Along one face of the thiamine biosynthesis protein ThiS, nonpolar strand residues lie beside loops and a short helix bearing acidic side chains, an arginine and histidines. An antibody Fv at this site had to cover the nonpolar surface while offering partners to polar groups that would otherwise be better off in water. All structures and binding changes described here were computed; none was observed experimentally.

The target sequence was: MTTITVNGEPHHSSTQPSVADLVEKILGVRIAPDGTLPDGTTLGIAVAVNSVVIPRADWGHEHLVDEDAVEIVSATQGG

The starting Fv was: VH: EVQLQQSGAELVKPGASVKLSCTASGFTLTGYPIHWVKQRPEQGLEWIGRIDAKYGLTKYDPKFQGKATITADTSSNSAYLQLSSLTSEDTAVYYCSRMHYRKGEDYWGQGTLVTVSA VL: DIQMTQSPSSLSASLGGKVTITCKASQDILGLLAWYQHKPGKGPRLLIHYGSRLQPGIPSRFSGSGSGRDYSFSISNLEPEDIATYYCLQVYDPWTFGGGTKLEIK

Predicted structure:
Amino acid sequence: MTTITVNGEPHHSSTQPSVADLVEKILGVRIAPDGTLPDGTTLGIAVAVNSVVIPRADWGHEHLVDEDAVEIVSATQGG
Amino acid sequence: EVQLQQSGAELVKPGASVKLSCTASGFTLTGYPIHWVKQRPEQGLEWIGRIDAKYGLTKYDPKFQGKATITADTSSNSAYLQLSSLTSEDTAVYYCSRMHYRKGEDYWGQGTLVTVSA
Amino acid sequence: DIQMTQSPSSLSASLGGKVTITCKASQDILGLLAWYQHKPGKGPRLLIHYGSRLQPGIPSRFSGSGSGRDYSFSISNLEPEDIATYYCLQVYDPWTFGGGTKLEIK
């Protein structure tokens, strides 16, 4: 059982999720491991783990562990 | 020890194709995306694209779409870069790379020189 | 796609001196910027990741700073081994290198 926080709120998983897995669960949408949607567009969010932003290429390979602090924020174009 | 071993130098004619290899040791190819980078002496480094062998997913810089094809073979633990319709602009050293950015860990192959000459 | 503008394209400096190189991204890259050293016949060498974090074994005379779109890289107390070309790399999505800075020591 993995227990993390997402934007300050507790979150539990019976498996060790990747960042991509977490994003799918939180948003309720299916995505490619780099945040690409089925229509070929990309999600407008960024994900940080323990205050380090995770490159989109790495979302499927970054696995979350107990007590990780995850922040999901809007990543608007231009800033 | 993590290593990326690249295939040897290539001398090829304009209009031909070439396929470069990048073999991983010390890790399984499906554990990380593999990136390909072009280096020309006076133009610097350019990202070509990446392959995520775990998910069968590729992404390319628009400048290399139609020029480059990136594939992987998990049974040989290798990634490949194929370059088509070669011109003098394709003469370069080509690197493969793996990065675990959050840990600050990266690995680069030794580079493969491709020379396109009539 | 994210563009990276690196300045200057070349530098000449004295041993023991200091140089500063800048990179500007076309959008906020949230600190996902690395600095690389590249010497002929060798693969690129990671010096700094996440804008400012020095890699193990890299001397503290190398430094990086910046946030958002604007990043700087400096080398102080220049040594002959620092002759190389230096690149920034954004890794937010996908990868974009700066144009590079060729450093010569006179």

Residues were numbered sequentially along each chain, without an antibody numbering scheme, and each candidate was built on and compared with the best design so far.

The first candidate carried heavy-chain Arg102→Tyr in CDR-H3, where the arginine lay against target Val52 and Ile54 and formed a salt bridge with target Glu62. With this edit, the predicted complex was about as tight as before, and the starting design was retained. The tyrosine touched the same residues, reached target Val49 and hydrogen-bonded to target Asn50, which may have offset the lost salt bridge.

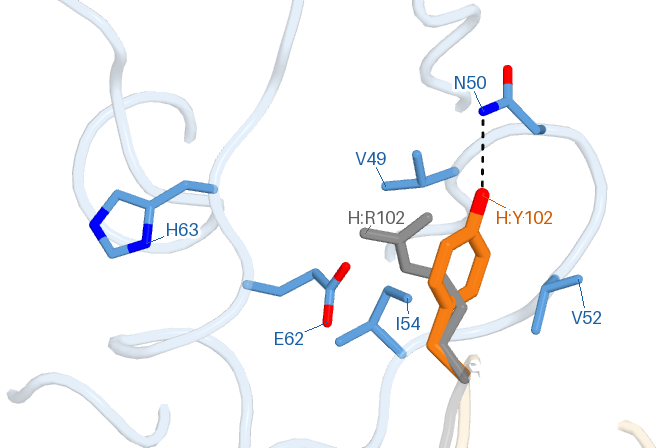
Heavy-chain Arg102→Tyr is shown near target Val49, Asn50, Val52, Ile54 and Glu62, with the old side chain gray, the new one orange and target residues blue. Dashes in these pictures mark polar contacts in a single prediction; the text goes by what most predictions agree on, which may be fewer bonds.

Heavy-chain His100→Arg altered a CDR-H3 residue that only grazed target Glu62. Introduced into the starting design, it produced a predicted gain in binding and was carried forward. The arginine formed a salt bridge with Glu62, while heavy-chain Tyr32 gained a hydrogen bond to the same glutamate and contact with target His61. A longer, reliably positive side chain probably suited the carboxylate better.

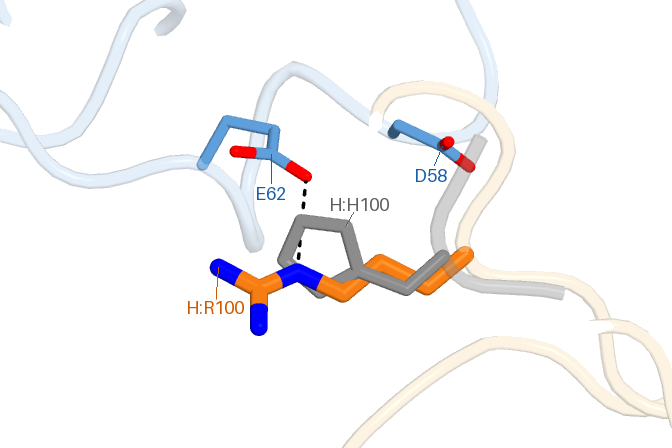
Heavy-chain His100→Arg is shown with target Asp58 and Glu62.

Heavy-chain Pro33→Trp was paired with light-chain Val91→Leu; the proline had rested against target His61 and the valine against target Pro55. The pair was classed as strongly affinity-reducing in the prediction and was discarded. No reliable binding geometry emerged. Both edits added bulk at existing contacts, so crowding was plausible, but their effects could not be separated.

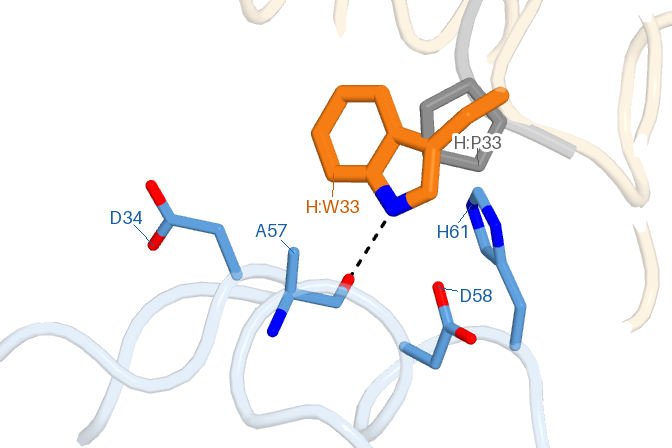
Heavy-chain Pro33→Trp is shown with target Asp34, Ala57, Asp58 and His61.

The next candidate combined heavy-chain Tyr32→Ile with light-chain Tyr50→Arg. The heavy-chain tyrosine touched target Asp58 and His61 and hydrogen-bonded to Glu62, while the light-chain one lay on target Val52 and hydrogen-bonded to the backbone of Val53. When both edits were introduced, the modelled complex was weaker, and neither was kept. The isoleucine scarcely reached His61, and the arginine retained only the Val52 contact. Both tyrosine hydrogen bonds disappeared, as did the salt bridge of heavy-chain Arg100, and these losses probably outweighed a new hydrogen bond from light-chain Tyr92.

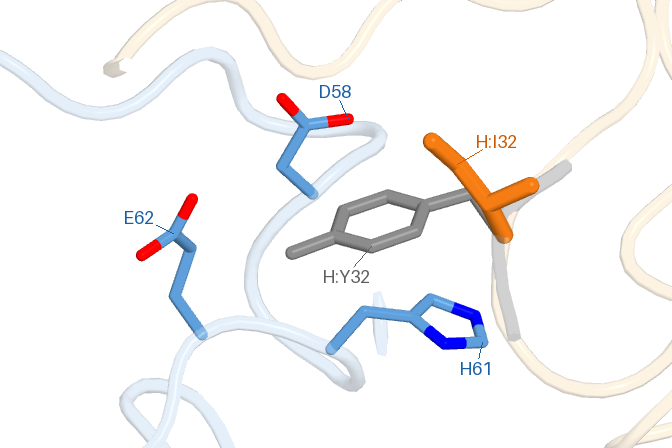
Heavy-chain Tyr32→Ile is shown with target Asp58, His61 and Glu62.

Heavy-chain Asp52→Gly removed a CDR-H2 side chain that touched and hydrogen-bonded to target His61. In the best design so far, it produced a large computed loss in binding and was rejected. The glycine made no lasting contact, the binder shifted, and heavy-chain Tyr32 and Tyr55 lost their hydrogen bonds to the target. The aspartate thus appeared to position its neighbours as well as to hold the histidine.

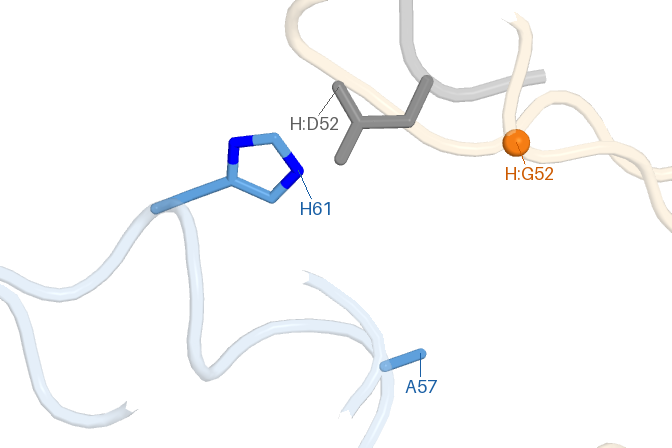
Heavy-chain Asp52→Gly is shown with target Ala57 and His61.

In CDR-L3, light-chain Asp93→Pro replaced a residue lying against target Arg56. The prediction placed this edit among the strongly affinity-reducing ones, and it was dropped. The complex could not be modelled with confidence. Proline removed a negative charge beside the arginine and may also have distorted the backbone next to light-chain Tyr92, which had hydrogen-bonded to that target residue.

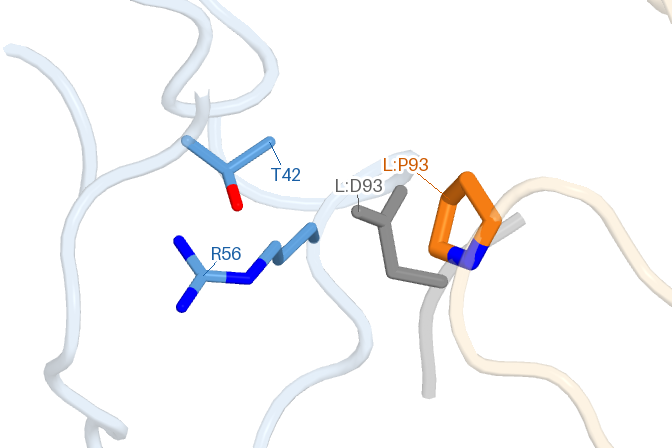
Light-chain Asp93→Pro is shown near target Thr42 and Arg56, with the variant laid onto the earlier design's pose.

Heavy-chain Tyr101→Leu changed the CDR-H3 residue covering target Pro55. When it was introduced, the predicted complex was essentially no different in strength, so the tyrosine stayed. Leucine also covered Pro55, suggesting that nonpolar bulk sufficed there, although heavy-chain Tyr32 lost its contacts with target His61 and Glu62.

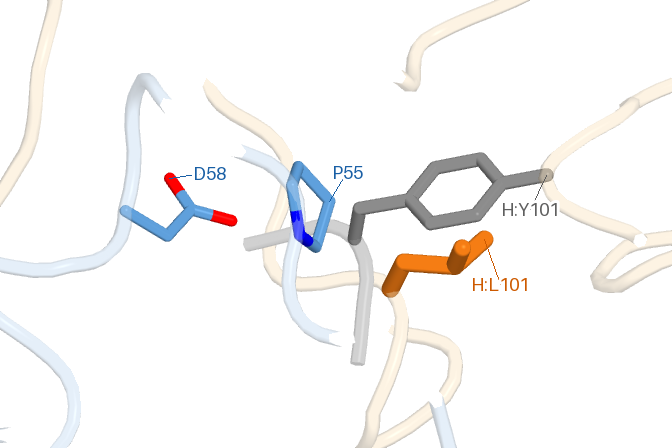
Heavy-chain Tyr101→Leu is shown with target Pro55 and Asp58.

Heavy-chain Asp52→Ile and light-chain Tyr50→Glu together replaced the hydrogen-bond partners of target His61 and the target Val53 backbone. Introduced into the best design so far, they produced a large predicted loss in binding and were set aside. No dependable arrangement of the complex was found. Isoleucine could not hydrogen-bond through its side chain, and glutamate brought charge towards nonpolar target Val52; either might have been responsible.

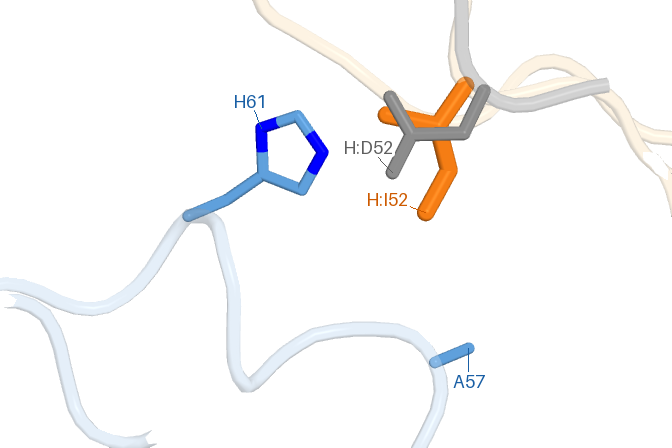
Heavy-chain Asp52→Ile is shown near target Ala57 and His61, with the variant laid onto the earlier design's pose.

Heavy-chain Gly31→Leu added a side chain to a CDR-H1 residue whose backbone hydrogen-bonded to target His61. It was classed as affinity-enhancing in the prediction and joined the best design so far. That bond persisted, and the backbone of heavy-chain Tyr101 gained one to target Asp58. The leucine side chain made no evident target contact, so any benefit was probably indirect, perhaps through a less flexible loop.

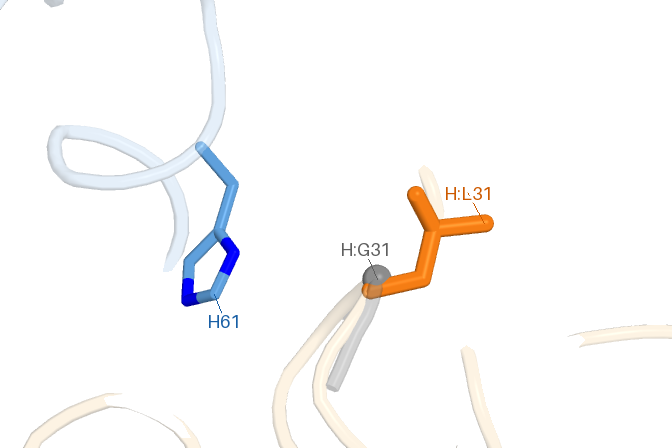
Heavy-chain Gly31→Leu is shown with target His61.

Heavy-chain Thr30→Leu, at a residue only brushing target His61, was then combined with light-chain Tyr50→Glu, at the contact with target Val52 and Val53. With both present, the computed complex was much weaker, and neither was adopted. The leucine remained as peripheral as the threonine, whereas the glutamate hardly reached Val52 and lacked the hydrogen bond to Val53. The bond from heavy-chain Tyr101 to target Asp58 also vanished. Loss of the light-chain tyrosine seemed the likelier cause, though it was not tested alone.

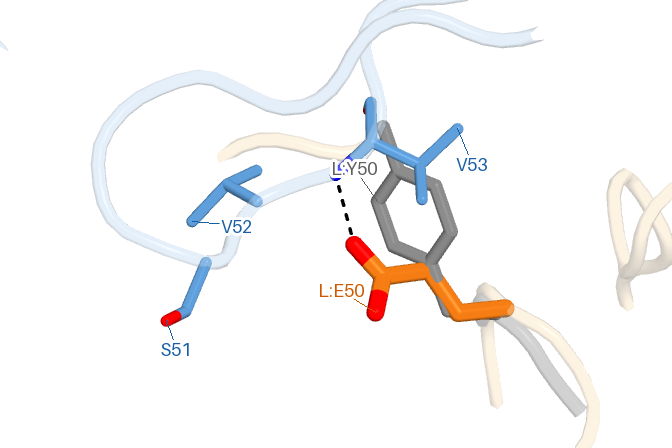
Light-chain Tyr50→Glu is shown near target Ser51, Val52 and Val53, with the old binder laid onto the new pose.

Heavy-chain Asp52→Gly was tried again, now alongside heavy-chain Leu31, with the aspartate still hydrogen-bonded to target His61. It produced a large loss in predicted binding and was again rejected. This time the binder could not be placed reliably, reinforcing the inference that the aspartate anchored this region.

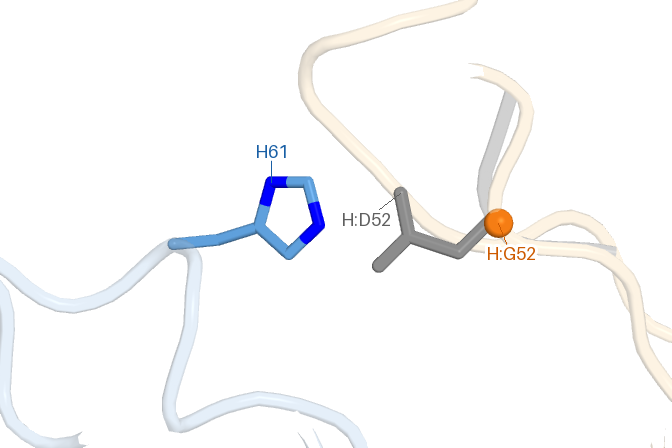
Heavy-chain Asp52→Gly is shown near target His61, with the variant laid onto the earlier design's pose.

Light-chain Leu33→Gly concerned a CDR-L1 residue with no persistent target contact. The edit was predicted to be affinity-enhancing and was carried forward. The glycine likewise stayed clear of the target, but heavy-chain Arg100 now nestled against target His61 and Glu62. The contacts did not explain how so distant an edit helped.

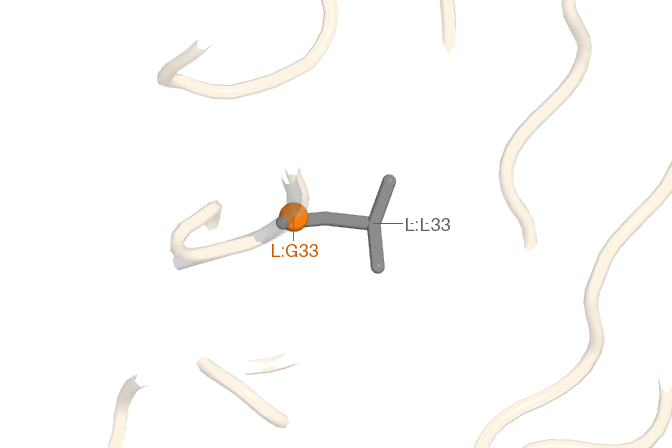
Light-chain Leu33→Gly is shown with no target residue close enough to be drawn.

Light-chain Asp93→Ile returned to the residue beside target Arg56. When it was introduced, the modelled complex was much weaker, and the aspartate was retained. The isoleucine touched target Ala57 instead, and target Asp34 exchanged its salt bridge with heavy-chain Arg50 for one with heavy-chain Lys59. Together with the proline result, this suggested that an acidic partner for Arg56 helped keep the interface in register.

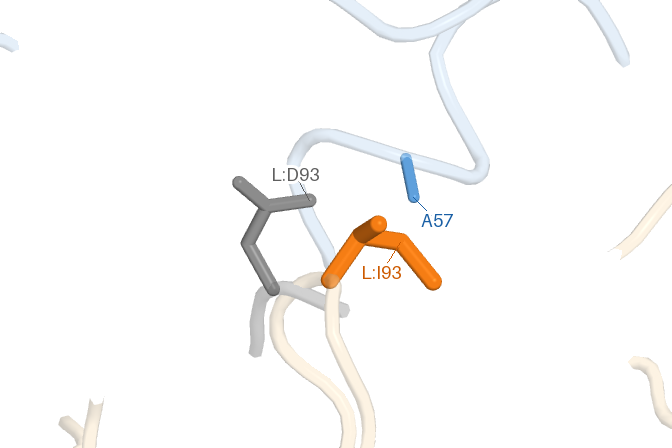
Light-chain Asp93→Ile is shown near target Ala57, with the old binder laid onto the new pose.

Heavy-chain Arg102→Leu replaced the side chain spanning target Val52, Ile54 and Glu62. Introduced into the best design so far, it produced a large computed loss in binding and was discarded. Leucine touched the same residues without the salt bridge, and heavy-chain Arg100 and Tyr101 lost contacts. Since tyrosine had been tolerated in the starting design, the position probably needed length and a polar tip more than positive charge itself.

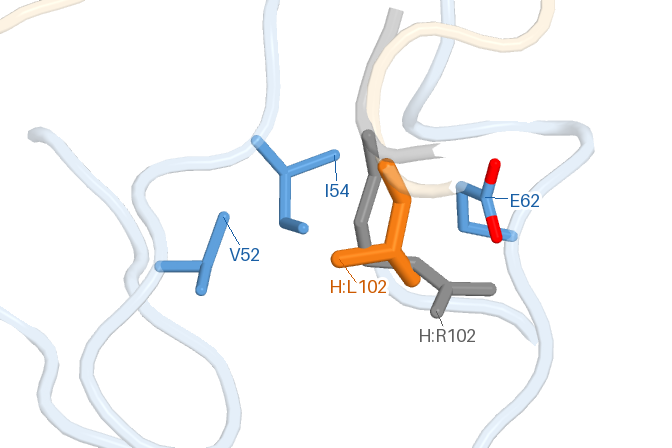
Heavy-chain Arg102→Leu is shown with target Val52, Ile54 and Glu62.

Light-chain Leu30→Phe was accompanied by light-chain Pro94→Glu; the leucine had touched target Val53, while the proline had no regular target contact. The pair was classed as affinity-enhancing in the prediction, and both edits were kept. The phenylalanine spread over target Ala46, Val53 and Ala75, whereas the glutamate sat near the like charge of target Asp34. Heavy-chain Tyr32 regained its contacts with target Asp58, His61 and Glu62, as heavy-chain Arg100 packed less closely. Wider nonpolar coverage was a plausible explanation, but neither edit was isolated.

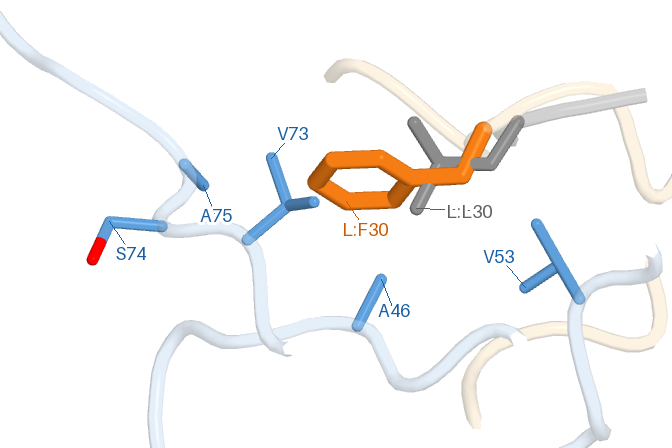
Light-chain Leu30→Phe is shown with target Ala46, Val53, Val73, Ser74 and Ala75.

Heavy-chain Asp52→Asn and Tyr55→His were made together in CDR-H2. The aspartate held target His61, and the tyrosine lay across target Pro33, Gly60 and His61, hydrogen-bonding to the Gly60 backbone. With these edits, the predicted complex was much weaker, and both were dropped. Asparagine still hydrogen-bonded to His61 and added a bond to the target Ala57 backbone, but histidine reached only target Pro33, and heavy-chain Tyr32 disengaged. The lost charge, the smaller ring or both could have been the cause.

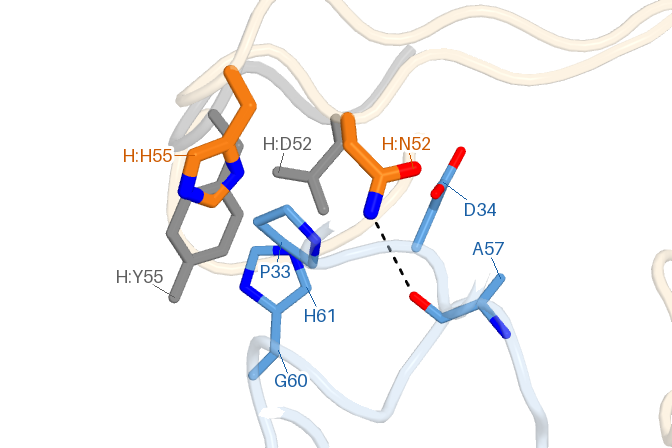
Heavy-chain Asp52→Asn and Tyr55→His are shown with target Pro33, Asp34, Ala57, Gly60 and His61.

Heavy-chain Arg100→Gly removed a side chain salt-bridged to target Glu62. In the best design so far, it produced a predicted loss in binding, so the arginine remained. The glycine made no sustained contact, and heavy-chain Tyr32 again lost its hold. This mirrored the earlier replacement of histidine and suggested that the arginine both paired with Glu62 and supported the tyrosine.

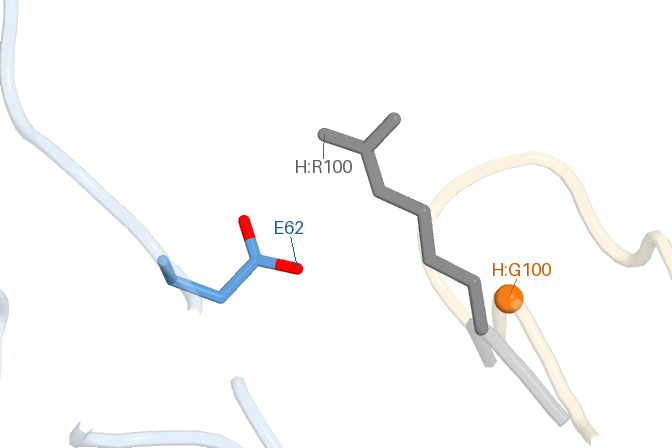
Heavy-chain Arg100→Gly is shown with target Glu62.

Heavy-chain Tyr55→Asn was combined with light-chain Leu32→Pro. The tyrosine spanned target Pro33, Gly60 and His61, and the leucine bridged target Val53 and Pro55. The combination was computed to be strongly affinity-reducing and was not kept. The asparagine retained only target Pro33 and the proline only target Val53. Shorter side chains apparently left both patches less covered, although the share of each edit was unknown.

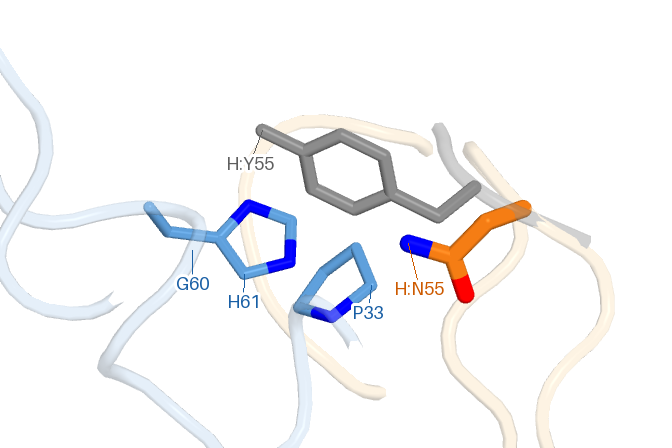
Heavy-chain Tyr55→Asn is shown with target Pro33, Gly60 and His61.

The best design overall therefore carried heavy-chain Gly31→Leu and His100→Arg with light-chain Leu30→Phe, Leu33→Gly and Pro94→Glu. It was predicted to bind far better than the starting Fv, through a confidently modelled interface.

Its sequence was: VH: EVQLQQSGAELVKPGASVKLSCTASGFTLTLYPIHWVKQRPEQGLEWIGRIDAKYGLTKYDPKFQGKATITADTSSNSAYLQLSSLTSEDTAVYYCSRMRYRKGEDYWGQGTLVTVSA VL: DIQMTQSPSSLSASLGGKVTITCKASQDIFGLGAWYQHKPGKGPRLLIHYGSRLQPGIPSRFSGSGSGRDYSFSISNLEPEDIATYYCLQVYDEWTFGGGTKLEIK

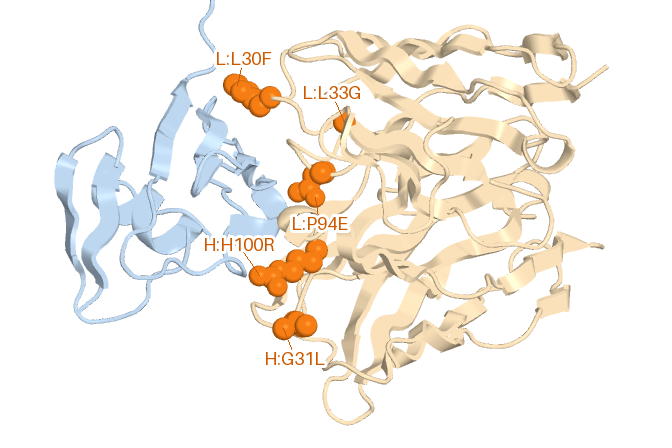
The whole final complex is shown with the target pale blue, the binder pale orange and the side chains that differ from the start as orange spheres.

The predictions favored a binder that met the target's polar groups with matching chemistry. Around target His61 and Glu62, this meant aspartate at heavy-chain position 52, arginine at 100 and a long, polar-tipped residue at 102. Target Arg56 was best served by light-chain Asp93, which formed a salt bridge with it in the final model. On the nonpolar surface, light-chain Phe30 and Leu32 covered target Val53 and its surroundings, and heavy-chain position 101 accepted either tyrosine or leucine over target Pro55. Tyrosines at heavy-chain 32 and 55 and light-chain 50 combined packing with hydrogen bonding and appeared worth preserving, although they were replaced only in paired edits. The predictions disfavored glycine or purely nonpolar replacements at the charged anchors and, less certainly, added bulk at heavy-chain 33 and light-chain 91 or charge beside target Val52.